# Varying a nanobody against an Amnibacterium metalloprotease

Target metalloprotease: MSVLRVVVTRSGGFAGLTATTEVDDPDEAERITEAVHRAAGSPAGNRRDDFVYEFTIVTTTETEHVELTGAQVPAEVRARLR

Starting nanobody: QVQLVESVGGLVQPGDSLRLSCAASGPTFSNLSMAWFRQVPGKEREFVSHITRLGFPLYADSVEGRFTISRDSAKRTVYLQMNTLAPEDTAAYYCAASSRRIVRIENTESYDSWGQGTLVTVSS

Structure prediction before any mutation:
Amino acid sequence: MSVLRVVVTRSGGFAGLTATTEVDDPDEAERITEAVHRAAGSPAGNRRDDFVYEFTIVTTTETEHVELTGAQVPAEVRARLR
Amino acid sequence: QVQLVESVGGLVQPGDSLRLSCAASGPTFSNLSMAWFRQVPGKEREFVSHITRLGFPLYADSVEGRFTISRDSAKRTVYLQMNTLAPEDTAAYYCAASSRRIVRIENTESYDSWGQGTLVTVSS
């Protein structure tokens, strides 16, 4: 199973605006997926900001949807949305 | 505990359109991702479409371009607009919901709540 791409959607802030980015580089998509799975294995924690992050992880065999709070998202992933 | 109620399906002709709705009651609708599955007798439930909590739509290859999933938070309802229907779309259609943070979209076991199902028949 190889990660083909990851779509990241951030929602929240003013008026519930969304931002979306797609990660198509396989090495980067795999790194992000690993970080997302590691974060999702921890307690969700309290919500520290207004943003919710959705990850759509497309692999050769399945599609996985993961939701994280901003506190759970690695800084380098958040930087790609800005 | 979430209850899901699908609209009445129907009997239609090939090439027709039909819109299904699924009303959700119980806990906050905004915490749910939603999906449609379908089942032909003697076969497993087949993934049709999924919509995330934030409204991002996903489709099975067999329906992409013909079906559109959407959600309306004010009405606590998910819709499936089915266009260009063909006899192979004949099935019982089920609405499903998940409150989980990790959902394998095509996997029925990722969904915590299911509707009773509604029959859509496309005449041959």

The site lies mainly on the target's β-strands. The nanobody's CDR3 loop pairs backbone to backbone with target Thr63, His65 and Glu67, while CDR2 reaches target Val7, Ser11, Glu54 and Thr56. Numbering is sequential along each chain and follows no antibody scheme.

Every structure and effect here is computed, not measured. Each variant carries the two binder substitutions in its heading and is compared with the parent sequence, the best design up to that point.

## Arginine 101 to tyrosine, valine 103 to glutamate

Binder Arg101 hydrogen-bonds to the backbone of target Ala40, Ser42 and Glu67, and binder Val103 pairs with target His65. Once these substitutions are adopted, the binder is predicted to bind far more loosely. No reliable pose emerges. Losing a positive charge and adding a negative one probably suits this glutamate-rich site poorly.

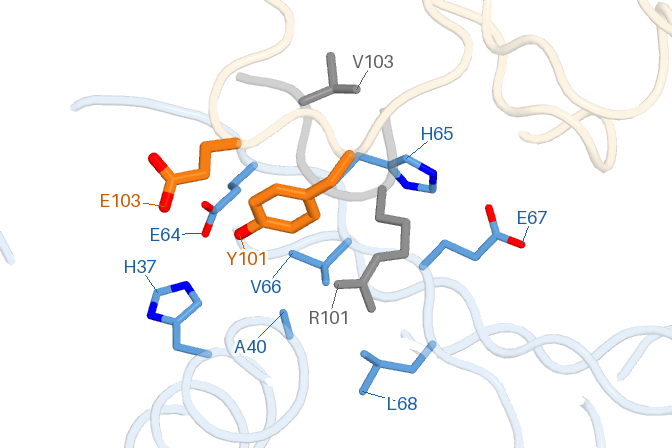
Arginine 101 to tyrosine and valine 103 to glutamate, laid onto the parent's pose near target Ala40, His65 and Glu67, with old side chains gray, new ones orange and target residues blue. These views use one predicted model apiece and draw its polar contacts as dashes; only those that persist from model to model count as bonds in the text.

## Threonine 52 to asparagine, isoleucine 105 to phenylalanine

Binder Thr52 hydrogen-bonds to target Glu54 and touches target His65, while binder Ile105 pairs with and rests on target Thr63. One would expect this variant to bind much more weakly than the parent sequence. Its placement is uncertain, though either larger side chain might crowd the interface.

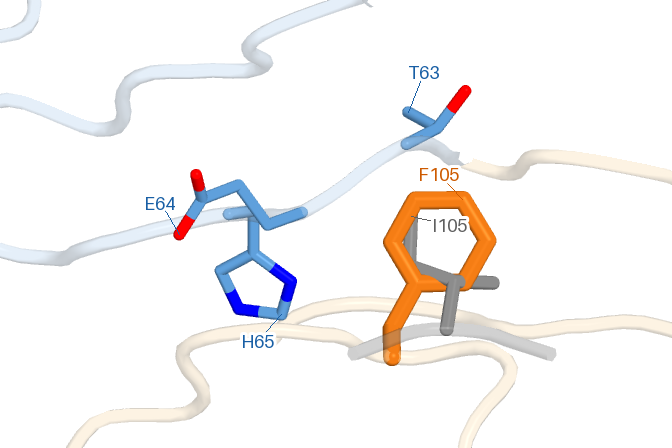
Isoleucine 105 to phenylalanine, with target Thr63, Glu64 and His65.

## Threonine 52 to histidine, leucine 54 to arginine

Like Thr52, binder Leu54 meets target Glu54, and it also touches target Ser11. The predicted binding outlook is strongly negative. The model cannot place this variant with confidence. Arginine might seem a natural partner for glutamate, but the added bulk may outweigh any attraction.

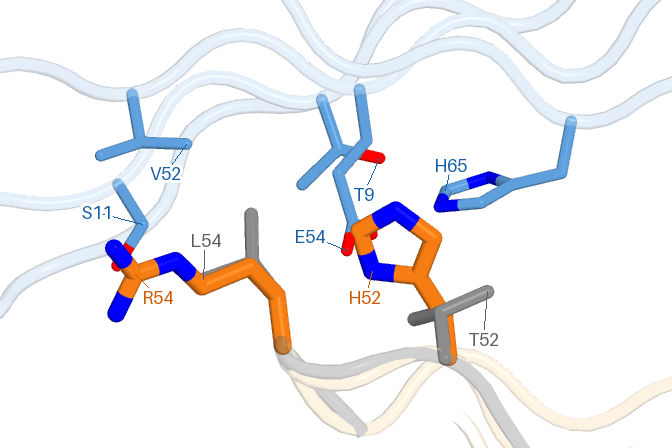
Leucine 54 to arginine and threonine 52 to histidine, laid onto the parent's pose near target Ser11, Glu54 and His65.

## Arginine 53 to glycine, leucine 58 to phenylalanine

Binder Arg53 forms a salt bridge with target Glu67, and binder Leu58 lies against target Thr56. Here is what the pair does in the model: it lowers affinity. The pose is unreliable, but glycine cannot make the bridge and may also loosen the loop.

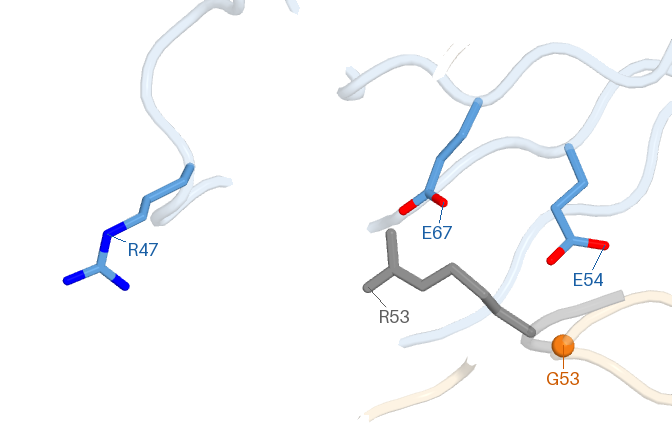
Arginine 53 to glycine, with target Arg47, Glu54 and Glu67.

## Valine 103 to threonine, isoleucine 105 to asparagine

These two hydrophobic binder residues pair with the backbone of target His65 and Thr63. Introducing the polar replacements is predicted to lower binding sharply. No dependable pose results. Asparagine favors strand geometry less than isoleucine does, and both substitutions remove nonpolar surface.

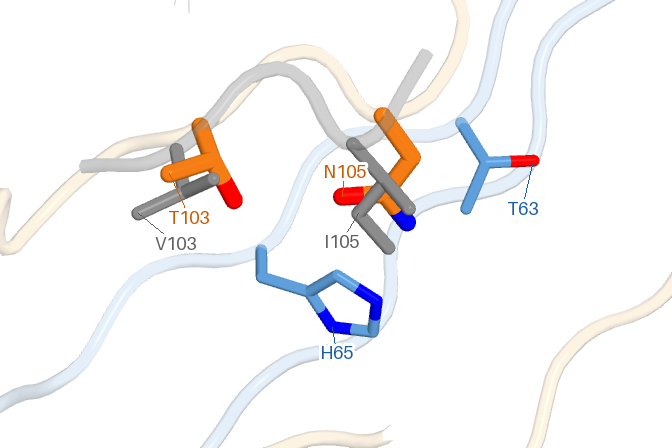
Isoleucine 105 to asparagine and valine 103 to threonine, with target Thr63 and His65.

## Leucine 54 to isoleucine, glutamate 106 to phenylalanine

Binder Leu54 touches target Ser11 and Glu54, and binder Glu106 hydrogen-bonds to the backbone of target Thr63. With both replaced, the binder is predicted to bind about as before, so the parent stays.

The new residues still touch target Glu54 and Thr63, respectively, but lose their hydrogen bonds. Gains elsewhere, including a salt bridge from binder Arg104 to target Glu64, may compensate.

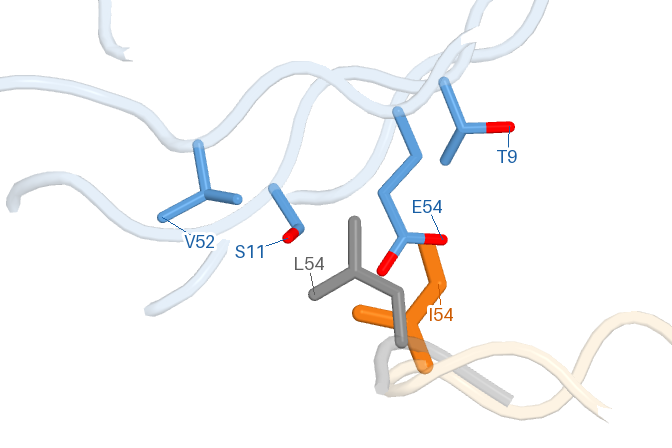
Leucine 54 to isoleucine, with target Thr9, Ser11, Val52 and Glu54.

## Arginine 101 to lysine, asparagine 107 to arginine

Binder Arg101 reaches the backbone of target Ala40, Ser42 and Glu67, whereas binder Asn107 has no stable partner. One would expect this variant to bind more tightly, and it becomes the parent sequence.

Lys101 gives up target Ala40 and Ser42 but keeps the backbone pairing with target Glu67 and adds a salt bridge to it. Arg107 bridges to target Glu62. Better charge pairing is the likely reason, though the two contributions cannot be separated.

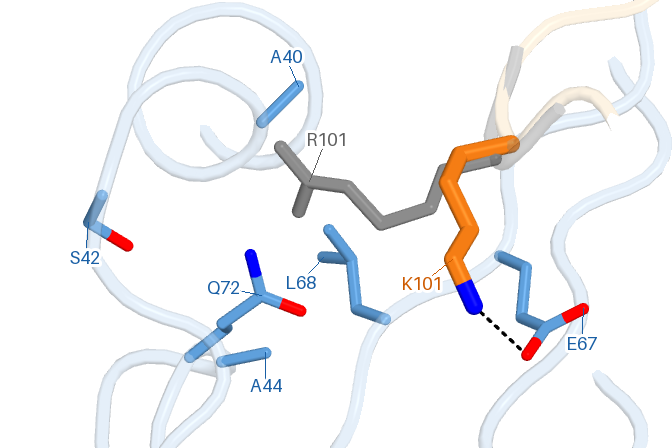
Arginine 101 to lysine, with target Ala40, Ser42 and Glu67.

## Threonine 52 to serine, leucine 58 to valine

Binder Thr52 sits against target Glu54 and His65, and binder Leu58 against target Thr56. The computed binding outlook is positive, and both substitutions are carried forward.

Ser52 preserves the hydrogen bond to target Glu54. Val58 only grazes target Thr56, which binder Phe56 now contacts. The smaller side chains may let CDR2 settle more comfortably.

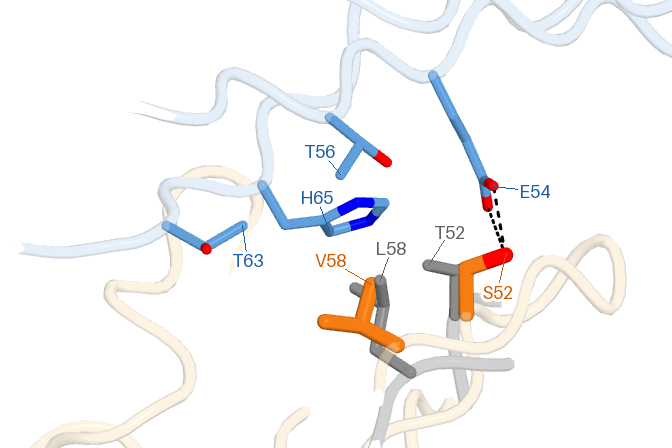
Threonine 52 to serine and leucine 58 to valine, with target Glu54, Thr56 and His65.

## Leucine 54 to tyrosine, arginine 104 to tyrosine

Binder Leu54 now touches target Thr9, Ser11 and Glu54, and binder Arg104 bridges to target Glu62. In the prediction, the two tyrosines greatly lower affinity.

Tyr54 shifts toward target Val52 and Glu67, and Tyr104 touches target Glu64. The salt bridges from binder positions 101 and 104 disappear, as do the backbone hydrogen bonds from binder positions 53 and 54 to target Glu54. The ring at 54 may be displacing its loop.

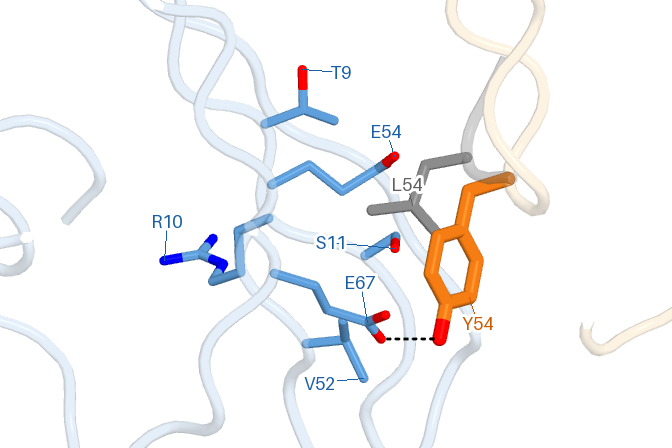
Leucine 54 to tyrosine, with target Thr9, Ser11, Val52, Glu54 and Glu67.

## Leucine 54 to tyrosine, lysine 101 to threonine

Binder Leu54 bonds to target Glu54 through its backbone, and binder Lys101 bridges to target Glu67. Introducing this pair is expected to weaken binding severely.

Thr101 keeps only its backbone pairing, Tyr54 touches only target Val52, and binder Arg53 again loses its bond to target Glu54. The repeated disturbance implicates tyrosine, although the lost charge could matter too.

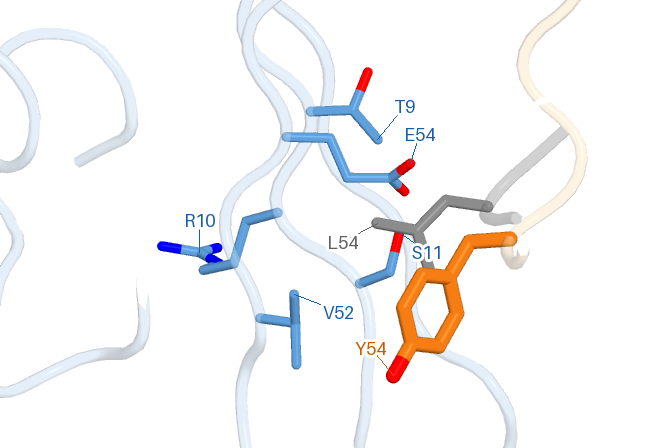
Leucine 54 to tyrosine, with target Thr9, Ser11, Val52 and Glu54.

## Serine 33 to lysine, valine 103 to isoleucine

Binder Ser33, in CDR1, makes no lasting contact, and binder Val103 pairs with the backbone of target His65. Once these substitutions are adopted, the modelled binder binds more tightly, making this the new parent sequence.

Both new side chains lie against target His65, and Lys33 forms a salt bridge with target Glu67. Binder Leu54 also reaches target Arg10. Added packing and charge pairing plausibly explain the gain.

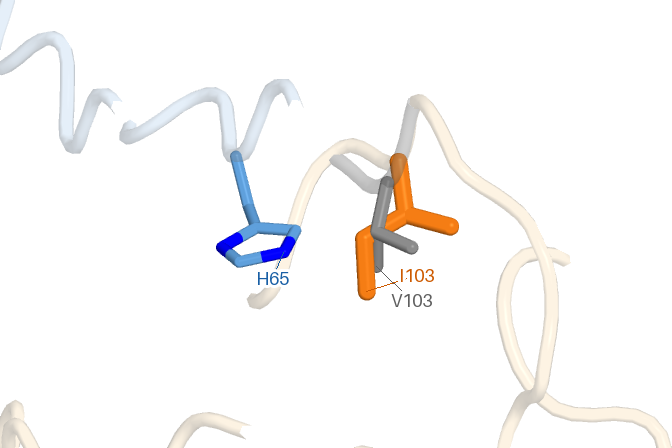
Valine 103 to isoleucine, with target His65.

## Lysine 33 to serine, leucine 54 to phenylalanine

Binder Lys33 engages target His65 and Glu67, while binder Leu54 spans target Thr9 to Ser11 and Glu54. One would expect this variant to bind more weakly than its parent.

Ser33 loses both contacts, and binder Ile103 stops packing against target His65. Phe54 moves toward target Val52, and the backbone bonds to target Glu54 vanish, as with tyrosine. Either substitution could be responsible.

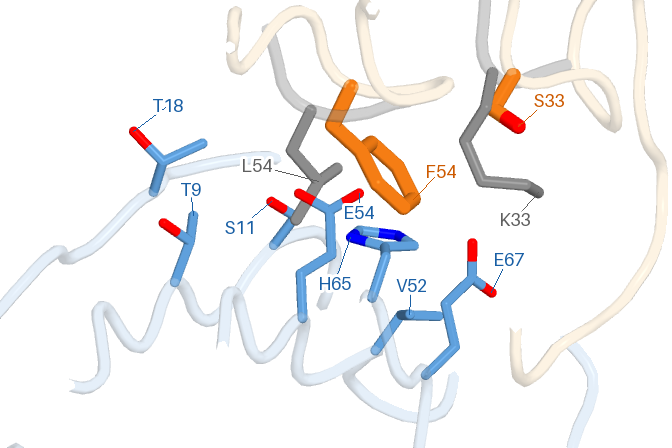
Leucine 54 to phenylalanine and lysine 33 to serine, with target Val52, Glu54, His65 and Glu67.

## Serine 52 to aspartate, phenylalanine 56 to methionine

Binder Ser52 hydrogen-bonds to target Glu54, and binder Phe56 covers target Val7, Thr20 and Thr56. The predicted outlook for binding is very poor.

Asp52 bonds to target His65 but puts negative charge beside target Glu54. That glutamate gains a salt bridge with binder Arg53 yet loses its bonds to the CDR2 backbone. Met56 retains only target Val7. Repulsion and reduced packing probably both contribute.

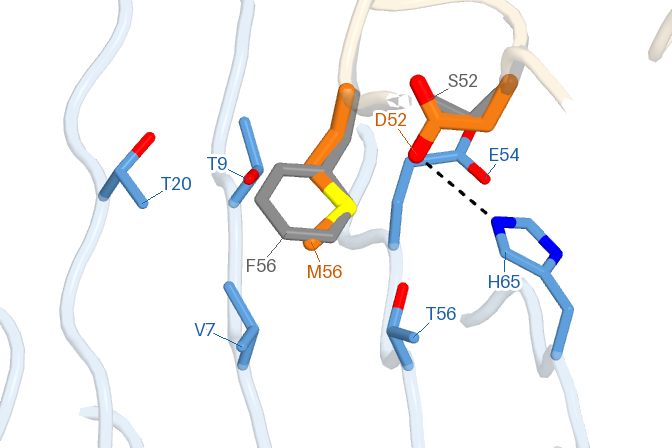
Phenylalanine 56 to methionine and serine 52 to aspartate, with target Val7, Thr20, Glu54 and His65.

## Phenylalanine 56 to glutamine, isoleucine 105 to phenylalanine

Binder Phe56 lies across the target's strands, and binder Ile105 pairs with target Thr63. Here is the modelled effect of replacing them: affinity falls steeply.

Gln56 touches only target Thr9. Phe105 still contacts target Thr63 but loses the backbone pairing, and binder Glu106 loses a hydrogen bond to the same threonine. Both loops appear to fit less well.

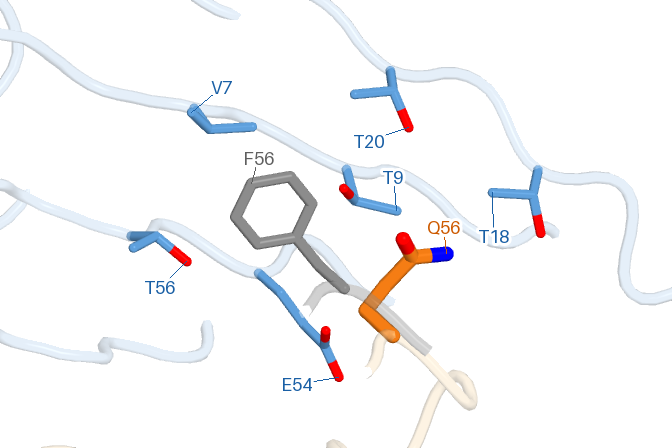
Phenylalanine 56 to glutamine, with target Val7, Thr9, Thr20 and Thr56.

## Isoleucine 103 to valine, isoleucine 105 to valine

These binder isoleucines pair with and rest on target His65 and Thr63. Introducing two valines should leave predicted binding essentially intact, and the parent is retained.

Both pairings and both packing contacts survive, probably because valine shares isoleucine's β-branched, strand-favoring shape. This hints that Lys33 supplied much of the gain when it arrived with Ile103.

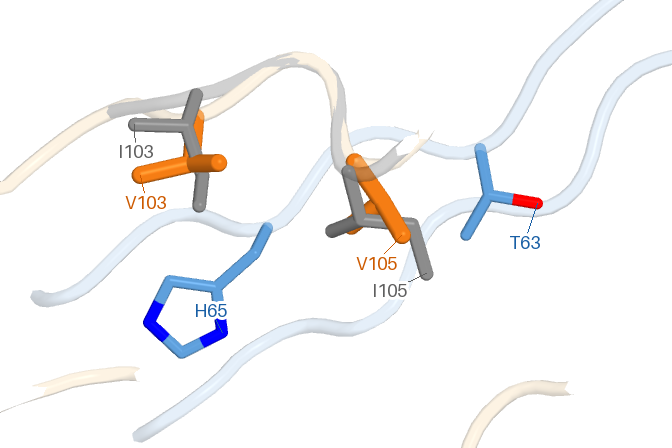
Isoleucines 103 and 105 to valine, with target Thr63 and His65.

## Leucine 54 to alanine, arginine 107 to glutamine

Binder Leu54 touches target Thr9 to Ser11 and Glu54, and binder Arg107 bridges to target Glu62. With these substitutions, the binder is expected to bind much as before, so neither is kept.

Ala54 sheds the packing but holds the backbone bond to target Glu54, and Gln107 merely brushes target Glu62. Binder Arg53 gains contact with target Glu54. Neither the leucine side chain nor this salt bridge seems essential.

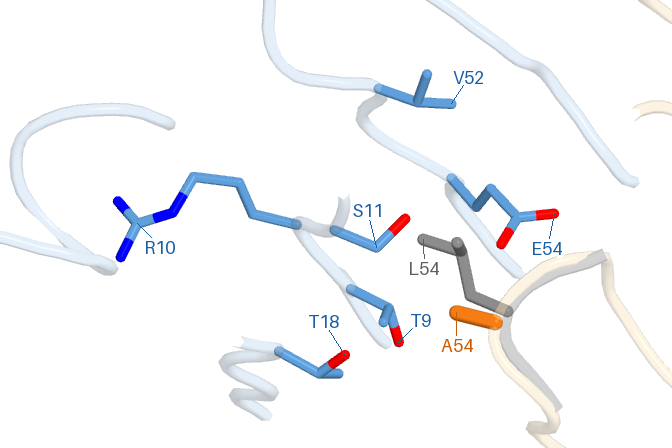
Leucine 54 to alanine, with target Thr9, Arg10, Ser11 and Glu54.

## Leucine 54 to histidine, isoleucine 105 to asparagine

Binder Leu54 and Ile105 each combine packing with backbone bonding, to target Glu54 and Thr63 respectively. One would expect weaker binding from this variant than from the parent sequence.

Yet those interactions persist, and His54 adds hydrogen bonds to target Ser11 and Glu54. The contacts do not explain the decline, though burying polar groups may carry a cost.

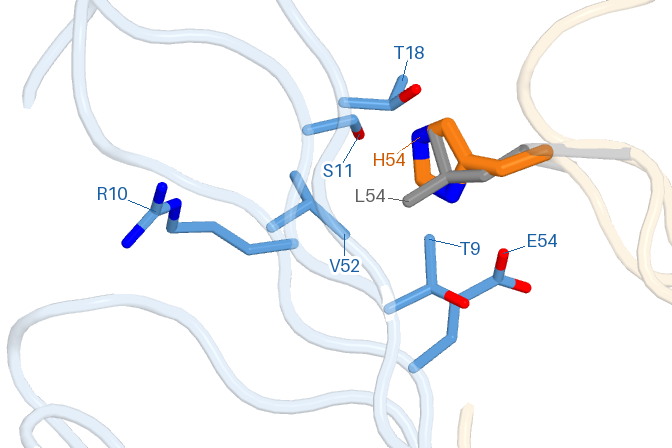
Leucine 54 to histidine, with target Thr9, Ser11, Val52 and Glu54.

## Phenylalanine 56 to tyrosine, valine 58 to threonine

Binder Phe56 contacts target Val7, Thr20 and Thr56, the last of which binder Val58 just grazes. The computed binding outlook is neutral, and the parent stands.

Tyr56 loses target Thr20 but keeps the other two, while Thr58 remains peripheral. Preserving the ring probably preserves the useful packing.

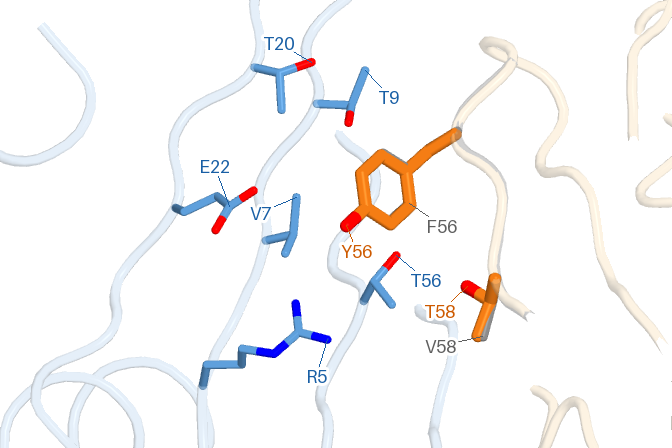
Phenylalanine 56 to tyrosine and valine 58 to threonine, with target Val7, Thr20 and Thr56.

## Phenylalanine 56 to isoleucine, arginine 104 to asparagine

Binder Phe56 covers the patch around target Val7, and binder Arg104 bridges to target Glu62. Together, these substitutions are predicted to lower affinity.

Ile56 reaches only target Thr9, and Asn104 trades the salt bridge for a hydrogen bond. Hydrophobicity alone may not replace a flat ring, although the missing charge could also explain the result.

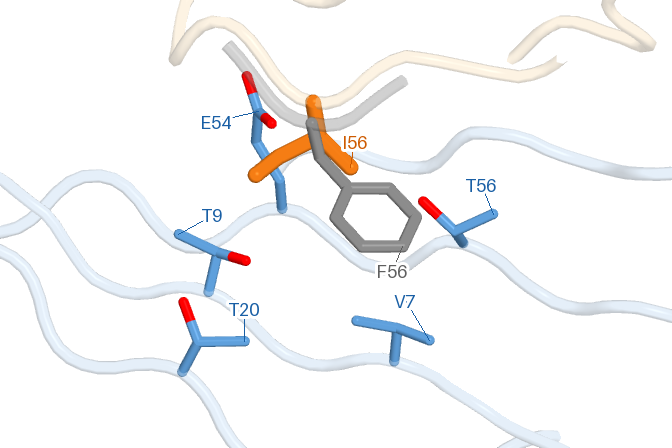
Phenylalanine 56 to isoleucine, with target Val7, Thr9, Thr20 and Thr56.

## The final design and what the target wants

The best design overall: QVQLVESVGGLVQPGDSLRLSCAASGPTFSNLKMAWFRQVPGKEREFVSHISRLGFPVYADSVEGRFTISRDSAKRTVYLQMNTLAPEDTAAYYCAASSRKIIRIERTESYDSWGQGTLVTVSS

It carries serine 33 to lysine, threonine 52 to serine, leucine 58 to valine, arginine 101 to lysine, valine 103 to isoleucine and asparagine 107 to arginine. It is predicted to bind far better than the starting nanobody, with a confidently modelled interface.

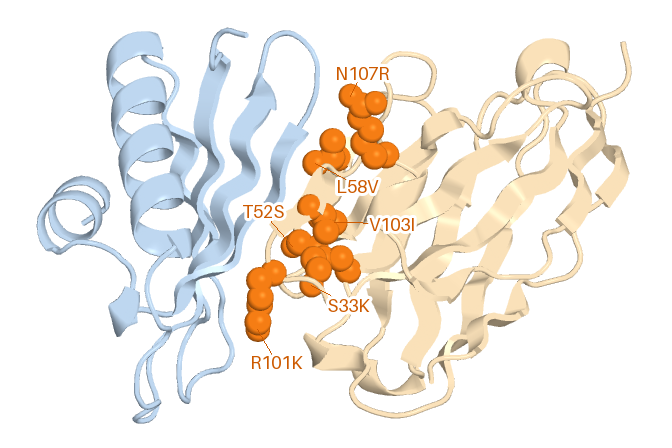
The final complex, with the target pale blue, the binder pale orange and side chains that differ from the start as orange spheres.

Because substitutions came in pairs, preferences at single positions are inferences. The predictions favor a CDR3 that pairs with target Thr63, His65 and Glu67, using valine or isoleucine at binder positions 103 and 105. They also favor positive charge toward the target's glutamates: binder Lys33, Arg53 and Lys101 near target Glu67, and binder Arg104 near target Glu62. Binder Arg107 appears more dispensable.

In CDR2, they favor a small hydroxyl side chain at 52 and intact backbone bonds to target Glu54. Position 54 accepts leucine, isoleucine or alanine, while 56 does best with phenylalanine or tyrosine over target Val7 and Thr56. Valine or threonine suffices at 58.

The predictions argue against larger or acidic residues at binder position 52, rings or arginine at 54, loss of the ring at 56, phenylalanine or asparagine at 105, and removal of the positive charge at 101 or 104.